The starting design is a 69-residue minibinder that lays two helices and their connecting loop against a helical face of its target, a bacterial type I restriction modification DNA specificity domain-containing protein. All complexes described here are models, and every binding outcome is a prediction drawn from them, not a measurement.

Target sequence: MEIQEAIVEILDKFTNLEAELEAELEARTLQYEYYRDSLFEALDCPRVPLGSFARLVRGSGMPKTDFSESGVGAIHYGQIYTKFGTATAEVIAHVPEEKAKKLAVVNPGDVIVANTSENLEDVCKAVAWVGESDIVTGGHATVIKAPEQNAKFISYYMATGQFNKDKRRHAFGTKVIDVAPKNLAKIEFPLPPLEEQQRIVDILDRFDALTTSLSEGLPAELAARRSQYEYYRDQLLTFPRKGENQ

Starting design: MTEEERKERASKVILKAMRDALELYKNSNDPFEKKMLESFIKFLKSLGEKYGVPEEKIREIMKELEKSK

Co-folded model of the target and the binder:
Amino acid sequence: MEIQEAIVEILDKFTNLEAELEAELEARTLQYEYYRDSLFEALDCPRVPLGSFARLVRGSGMPKTDFSESGVGAIHYGQIYTKFGTATAEVIAHVPEEKAKKLAVVNPGDVIVANTSENLEDVCKAVAWVGESDIVTGGHATVIKAPEQNAKFISYYMATGQFNKDKRRHAFGTKVIDVAPKNLAKIEFPLPPLEEQQRIVDILDRFDALTTSLSEGLPAELAARRSQYEYYRDQLLTFPRKGENQ
Amino acid sequence: MTEEERKERASKVILKAMRDALELYKNSNDPFEKKMLESFIKFLKSLGEKYGVPEEKIREIMKELEKSK
Repeated sequence: MEIQEAIVEILDKFTNLEAELEAELEARTLQYEYYRDSLFEALDCPRVPLGSFARLVRGSGMPKTDFSESGVGAIHYGQIYTKFGTATAEVIAHVPEEKAKKLAVVNPGDVIVANTSENLEDVCKAVAWVGESDIVTGGHATVIKAPEQNAKFISYYMATGQFNKDKRRHAFGTKVIDVAPKNLAKIEFPLPPLEEQQRIVDILDRFDALTTSLSEGLPAELAARRSQYEYYRDQLLTFPRKGENQ
Repeated sequence: MTEEERKERASKVILKAMRDALELYKNSNDPFEKKMLESFIKFLKSLGEKYGVPEEKIREIMKELEKSK
């Protein structure tokens, strides 16, 4: 009884500390999203359909069995959901040159959009390609080619609450949700001069660097505490009480 | 490693973030960015107070922020 009470007290302390830190980090994420969205809302500029300033190219093909250790750089739509932030200069996949010839080309300054998803909240997640060479993409992805605009500006806007609200009118399906290129092209974007696009990108990039440094540093301390929590939880689980009471 | 040693490591991460944000604040000429950074520094102050950043180090950073306004 006294040992069990001591273990419960220790677990309560870890649970409270972890939950409080996670809640503070979540509140910080919501605060960031508020400021990001406010920055776009404060723009005094025309709002125009994406298709009026960009060409949209839907990819096809490129199953994971096409991946190779070397060759042409490639971004698979699943990686957009799981591996990349707003922009990347590097890839984590390649395809052989012969297969790349049949795939959609992504030039430096293009944006890749994952236009199918299992949920409405995630569909149209975007990554700007800011590397120095052409890469390729495949099915379930659409390439936004807007060479006169800032790719990261486009990608940052696609993460806003306003874009997420607007895309709902153009998303179709229940188990597999899709926003086809012709419907994506109808969604309106703020289109300020390039200097304003760069200003917003620079502000958000600096802030992303700050939050990345914080979020990467703190999980190491959480991981150490998590191992300690699991040890004490497992101690409790080694004392089954089936024969006593419910 | 002791619980006190773990708190010290977490407080160092938080303190570094506060100093980095202050540096960006001091170098910014954009009023919106300054407001966003000030809000972030105040959040980190609150976080640091909960998780063990020494009060005197927080005070030093907040004083420097005020001087930079």

The binder's first helix runs along the target's L210, L214, L218 and E221. Its second helix sets F32, M36, F40, F43 and L44 against a surface that includes the target's Y35, R28, F207 and L214. At one end of the site, binder residues D30 and E33 form salt bridges with the target's R199 and R206; at the other, binder K50 pairs with the target's E20 and E24. Each step modifies the incumbent, the best design so far, and is compared with it.

The first step is F40M, and predicted binding is reduced. In the binder's second helix, F40 touches the target's R28, F207, L210, T211 and L214, whereas methionine reaches only F207. The flexible chain apparently gives up the ring's broad contact and offers little in exchange. The starting design remains the incumbent.

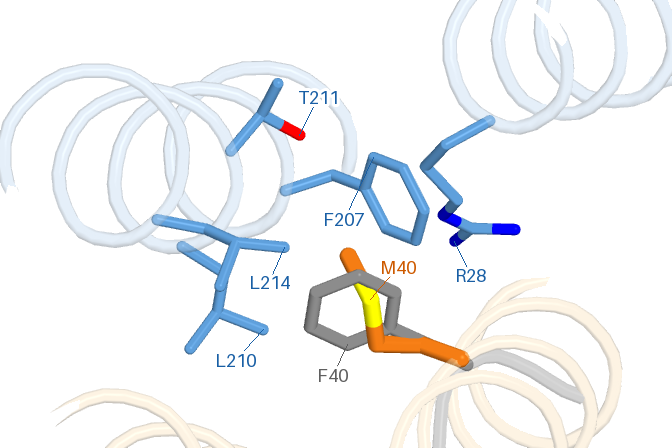
F40M beside target residues R28, F207, L210, T211 and L214, with the old side chain in gray, the new one in orange and the target's residues in blue. The close-ups each come from a single predicted structure, whose polar contacts are dashed; the discussion ignores those that don't recur across predictions.

With A10V, in the first helix, predicted binding is essentially unchanged. Alanine only grazes the target's L218 and E221, and valine only grazes E221, although binder R6 gains a salt bridge with that glutamate. The position seems too peripheral for a little extra bulk to matter, and alanine stays.

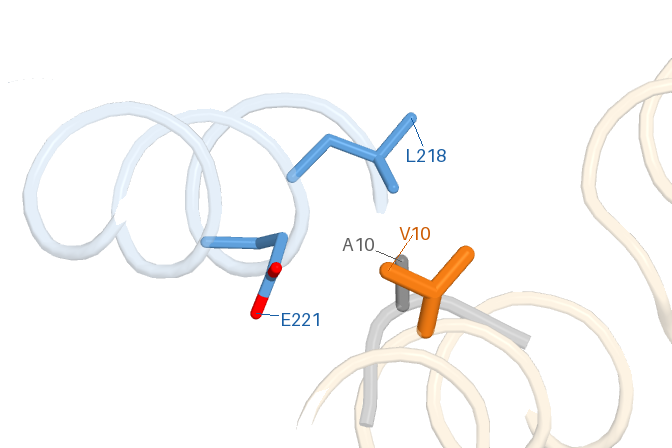
A10V with the target's L218 and E221.

The V13F variant is predicted to bind worse. One turn further along the first helix, V13 rests against the target's L214, G217 and L218. Phenylalanine keeps these neighbors and adds S213, while binder R9 gains a salt bridge with target E221. The added contacts do not explain the loss, though a ring may sit awkwardly where the helices approach closely at a glycine. Valine is retained.

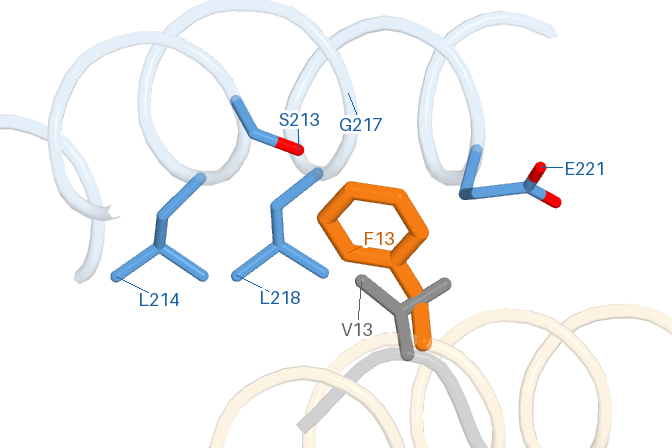
V13F near the target's S213, L214, G217, L218 and E221.

Combining D30V and M36A is expected to reduce affinity sharply. The loop residue D30 pairs with the target's R199 and touches I203, while M36, in the second helix, lies against the target's Y35 and F207. The substitutions remove a charge and most of a hydrophobic side chain, and the variant cannot be placed reliably on the target. Either loss could be responsible, and neither substitution is kept.

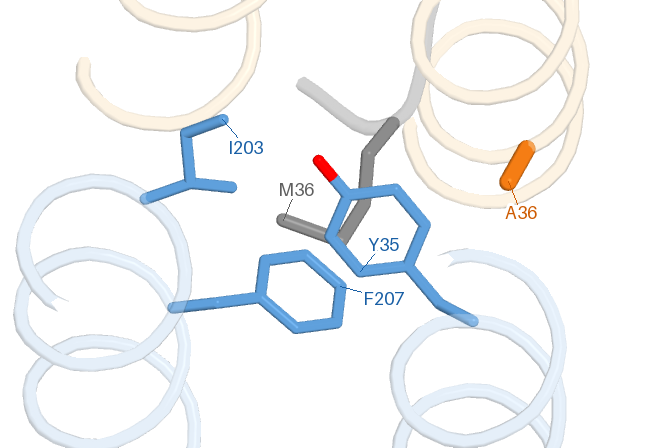
M36A with target residues Y35, I203 and F207.

When M36F and F43Y are made together, the modelled interaction gets much weaker. The first puts a rigid ring where methionine fits against the target's Y35 and F207; the second adds a hydroxyl to the ring beside the target's E24 and R28. Crowding is plausible, but with no dependable complex to inspect, the two effects cannot be separated. The incumbent stands.

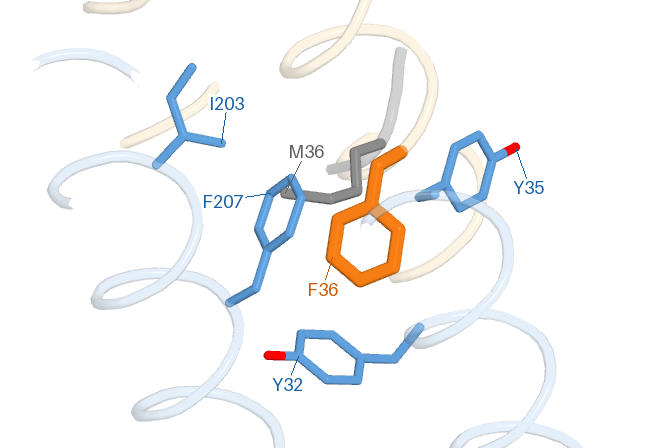
M36F among the target's Y32, Y35, I203 and F207.

The pair L37Q and F40H is predicted to be very harmful. Binder L37 lies at the fringe of the target's F207 and L210, next to the patch covered by F40. Both substitutions make this part of the second helix more polar, and the binding mode becomes uncertain. The pair is discarded without showing what either change does alone.

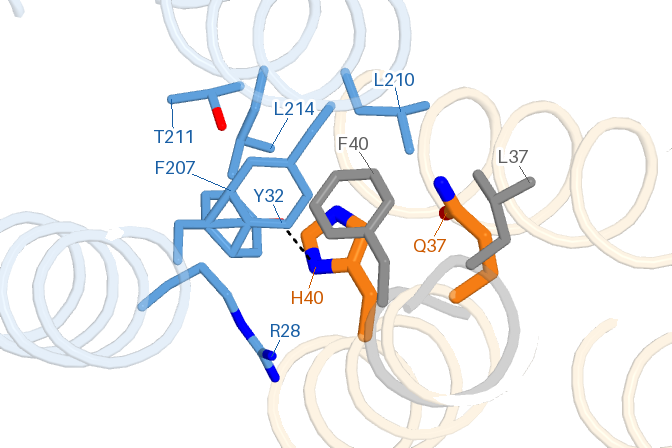
F40H and L37Q with the target's R28, Y32, F207, L210, T211 and L214.

A design carrying A10R and L44W is predicted to bind far worse. The new arginine forms a salt bridge with the target's E221 but also approaches the like-charged R225. In the second helix, L44 touches only target L214, whereas tryptophan reaches L25, R28 and L218 as well, and binder F40 loses contact with target T211. Repulsion, crowding or both may outweigh the added contacts. Neither substitution is adopted.

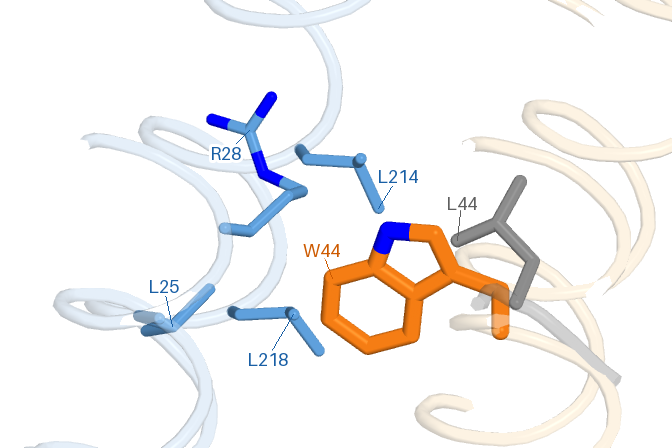
L44W against the target's L25, R28, L214 and L218.

Next comes F40A, and predicted binding is greatly reduced. A methyl group cannot span the surface from the target's R28 to F207 and L214 as the ring does, and no trustworthy complex emerges. Truncation probably leaves a gap in the middle of the interface, so F40 stays in the incumbent.

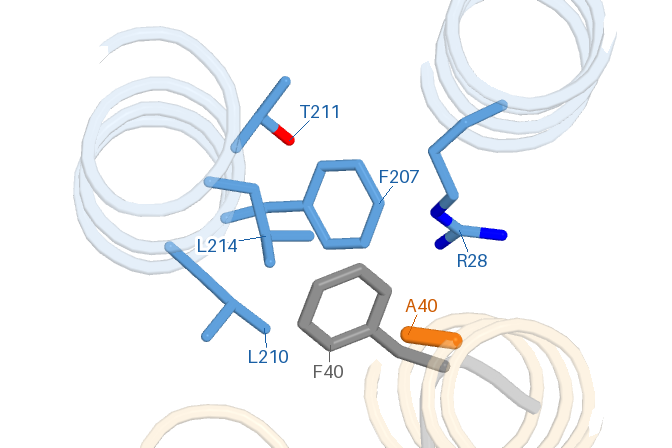
F40A with target residues R28, F207, L210, T211 and L214.

On its own, D30A makes the modelled interaction much weaker. Alanine cannot form the aspartate's salt bridge with target R199, and the binder's position on the target is no longer well defined. Aspartate just before a helix often caps it, so D30 may shape the loop as well as anchor it. Its loss could also suffice to explain the earlier D30V and M36A result. D30 is retained.

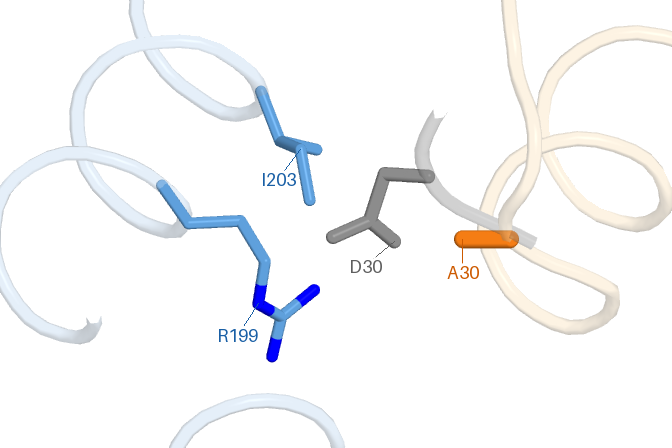
D30A near the target's R199 and I203.

With A17S and F43W together, predicted binding is improved. Serine in the first helix, like the alanine before it, only brushes the target's L210 and L214. Tryptophan keeps the phenylalanine's contacts with target E24 and R28, extends to L214 and hydrogen-bonds to E24, presumably through its indole NH. Binder L37 also settles against target F207. The contacts point toward tryptophan, but neither substitution is tested alone, and both enter the new incumbent.

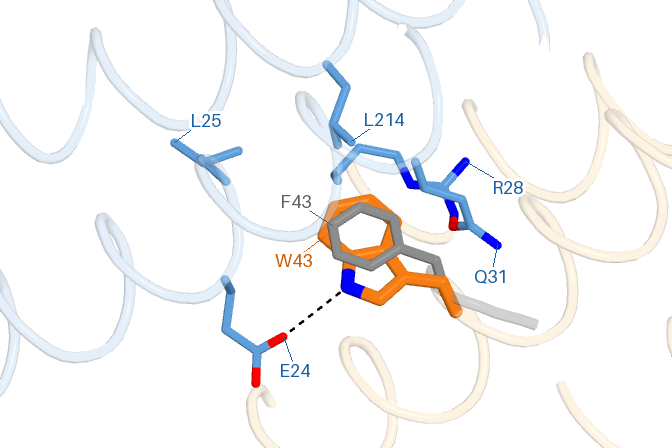
F43W with the target's E24, L25, R28, Q31 and L214.

In this background, F40Q is expected to enhance affinity. Glutamine keeps contact with the target's F207, gives up L210, T211 and L214, and hydrogen-bonds to R28. Binder S39 switches a hydrogen bond from target Q31 to R28, while binder L24 loses touch with target L210. The amide seems to repay the lost ring by engaging the arginine in a way methionine and alanine cannot. Because those were tried without W43, which now helps cover L214, the gain may depend on that neighbor. Q40 is carried forward.

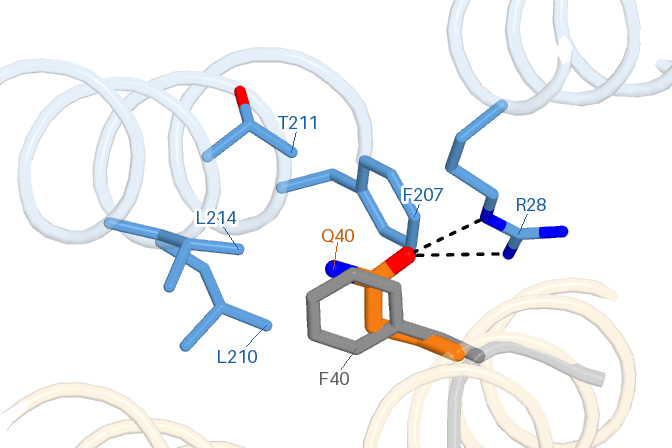
F40Q beside the target's R28, F207, L210, T211 and L214.

The L44Y variant is predicted to bind much worse. Tyrosine keeps the leucine's contact with target L214 and adds L210, and binder S39 regains its bond to target Q31. However, binder R9 leaves target E221 and binder L37 leaves target F207. Together with the earlier L44W variant, this suggests that a large ring here disturbs the seating of the helices. Leucine stays.

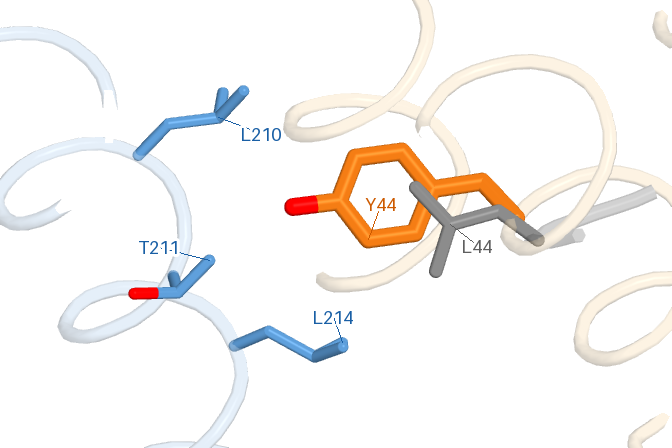
L44Y with target residues L210, T211 and L214.

Near the start of the second helix, F32I is predicted to be helpful. Phenylalanine touches the target's Y35, S38 and L39, and isoleucine keeps only S38 and L39. Binder M36 now reaches target Y32, and binder S39 exchanges its hydrogen bond to target Y35 for one to Q31, while binder R6 and R9 lose contacts with target Q228 and E221. The smaller side chain may let the helix settle more snugly, although the contacts alone do not establish this. I32 joins the incumbent.

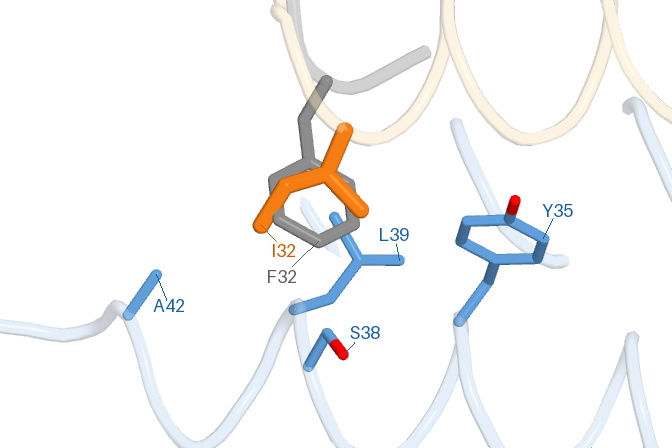
F32I near the target's Y35, S38, L39 and A42.

With W43D, predicted binding is sharply reduced. In the incumbent, the indole hydrogen-bonds to target E24 and lies against L25, R28 and L214. Aspartate replaces all this with a hydrogen bond to target Q31 and a backbone hydrogen bond involving R28, and binder A21, M36 and S39 each lose a contact. The likely costs are lost nonpolar surface and a negative charge placed near E24. Tryptophan is kept.

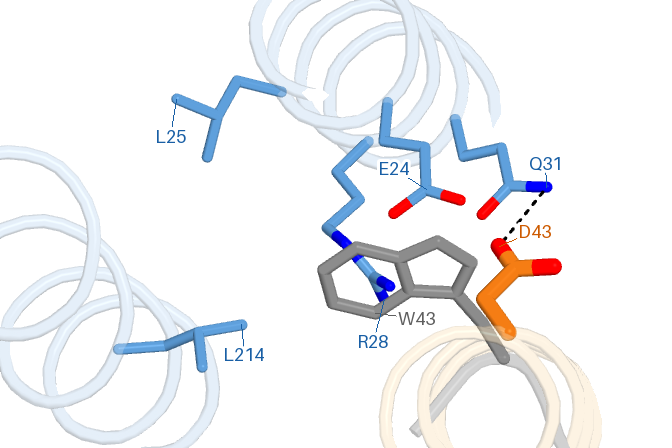
W43D with the target's E24, L25, R28, Q31 and L214.

Pairing I32Y with W43Q is expected to reduce affinity severely. Tyrosine returns a ring to the position facing the target's S38 and L39, while glutamine removes the indole that covers L25, R28 and L214. The resulting complex is too uncertain to interpret. Both changes run against the preceding trends, but their shares of the loss are unknown, and the incumbent is unchanged.

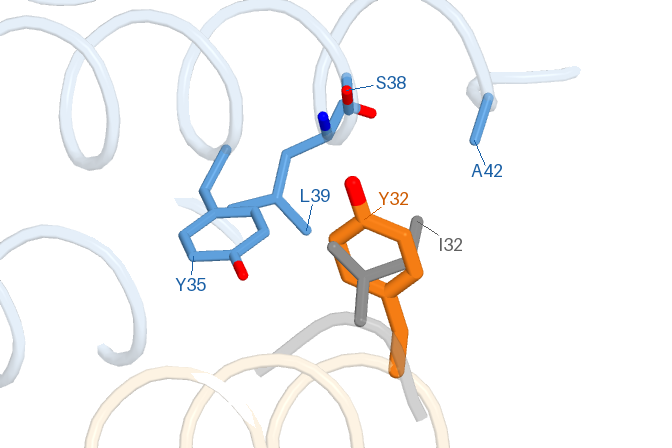
I32Y among the target's Y35, S38, L39 and A42.

The best design overall carries A17S, F32I, F40Q and F43W. It is predicted to bind far better than the starting design, and its interface is modelled with confidence.

Final design: MTEEERKERASKVILKSMRDALELYKNSNDPIEKKMLESQIKWLKSLGEKYGVPEEKIREIMKELEKSK

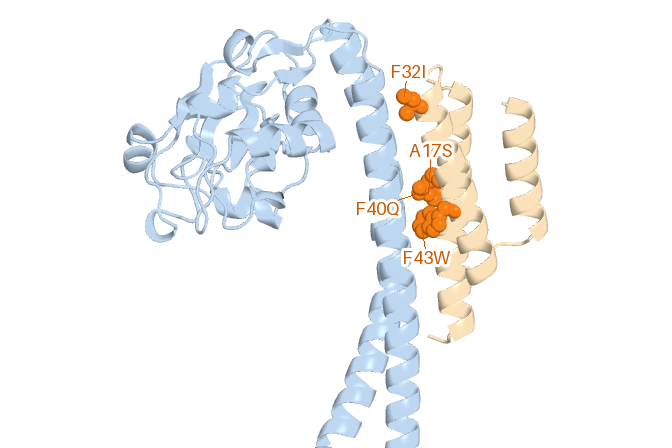
The whole final complex, with the target in pale blue, the binder in pale orange and the side chains that differ from the start as orange spheres.

Against this target, the predictions favor an interface carried mainly by the binder's second helix and the loop before it. They favor aspartate at 30 to pair with the target's R199, isoleucine over phenylalanine at 32, and tryptophan at 43 to cover the target's L25, R28 and L214 while bonding to E24. Alongside that tryptophan, glutamine at 40 and serine at 39 supply hydrogen bonds to target R28. Binder M36 rests against the target's aromatic residues, and binder E33 and K50 keep salt bridges with target R206 and E20, although none of these is tested alone.

Around the target's L214, the predictions favor moderate aliphatic side chains, valine at binder position 13 and leucine at 44. They argue against large rings at those positions, removal of the charge at 30, alanine or methionine in place of F40, and small polar residues at 43. Touching more of the target is no guarantee of better predicted binding; a suitably sized side chain with a well-placed polar group appears to matter more.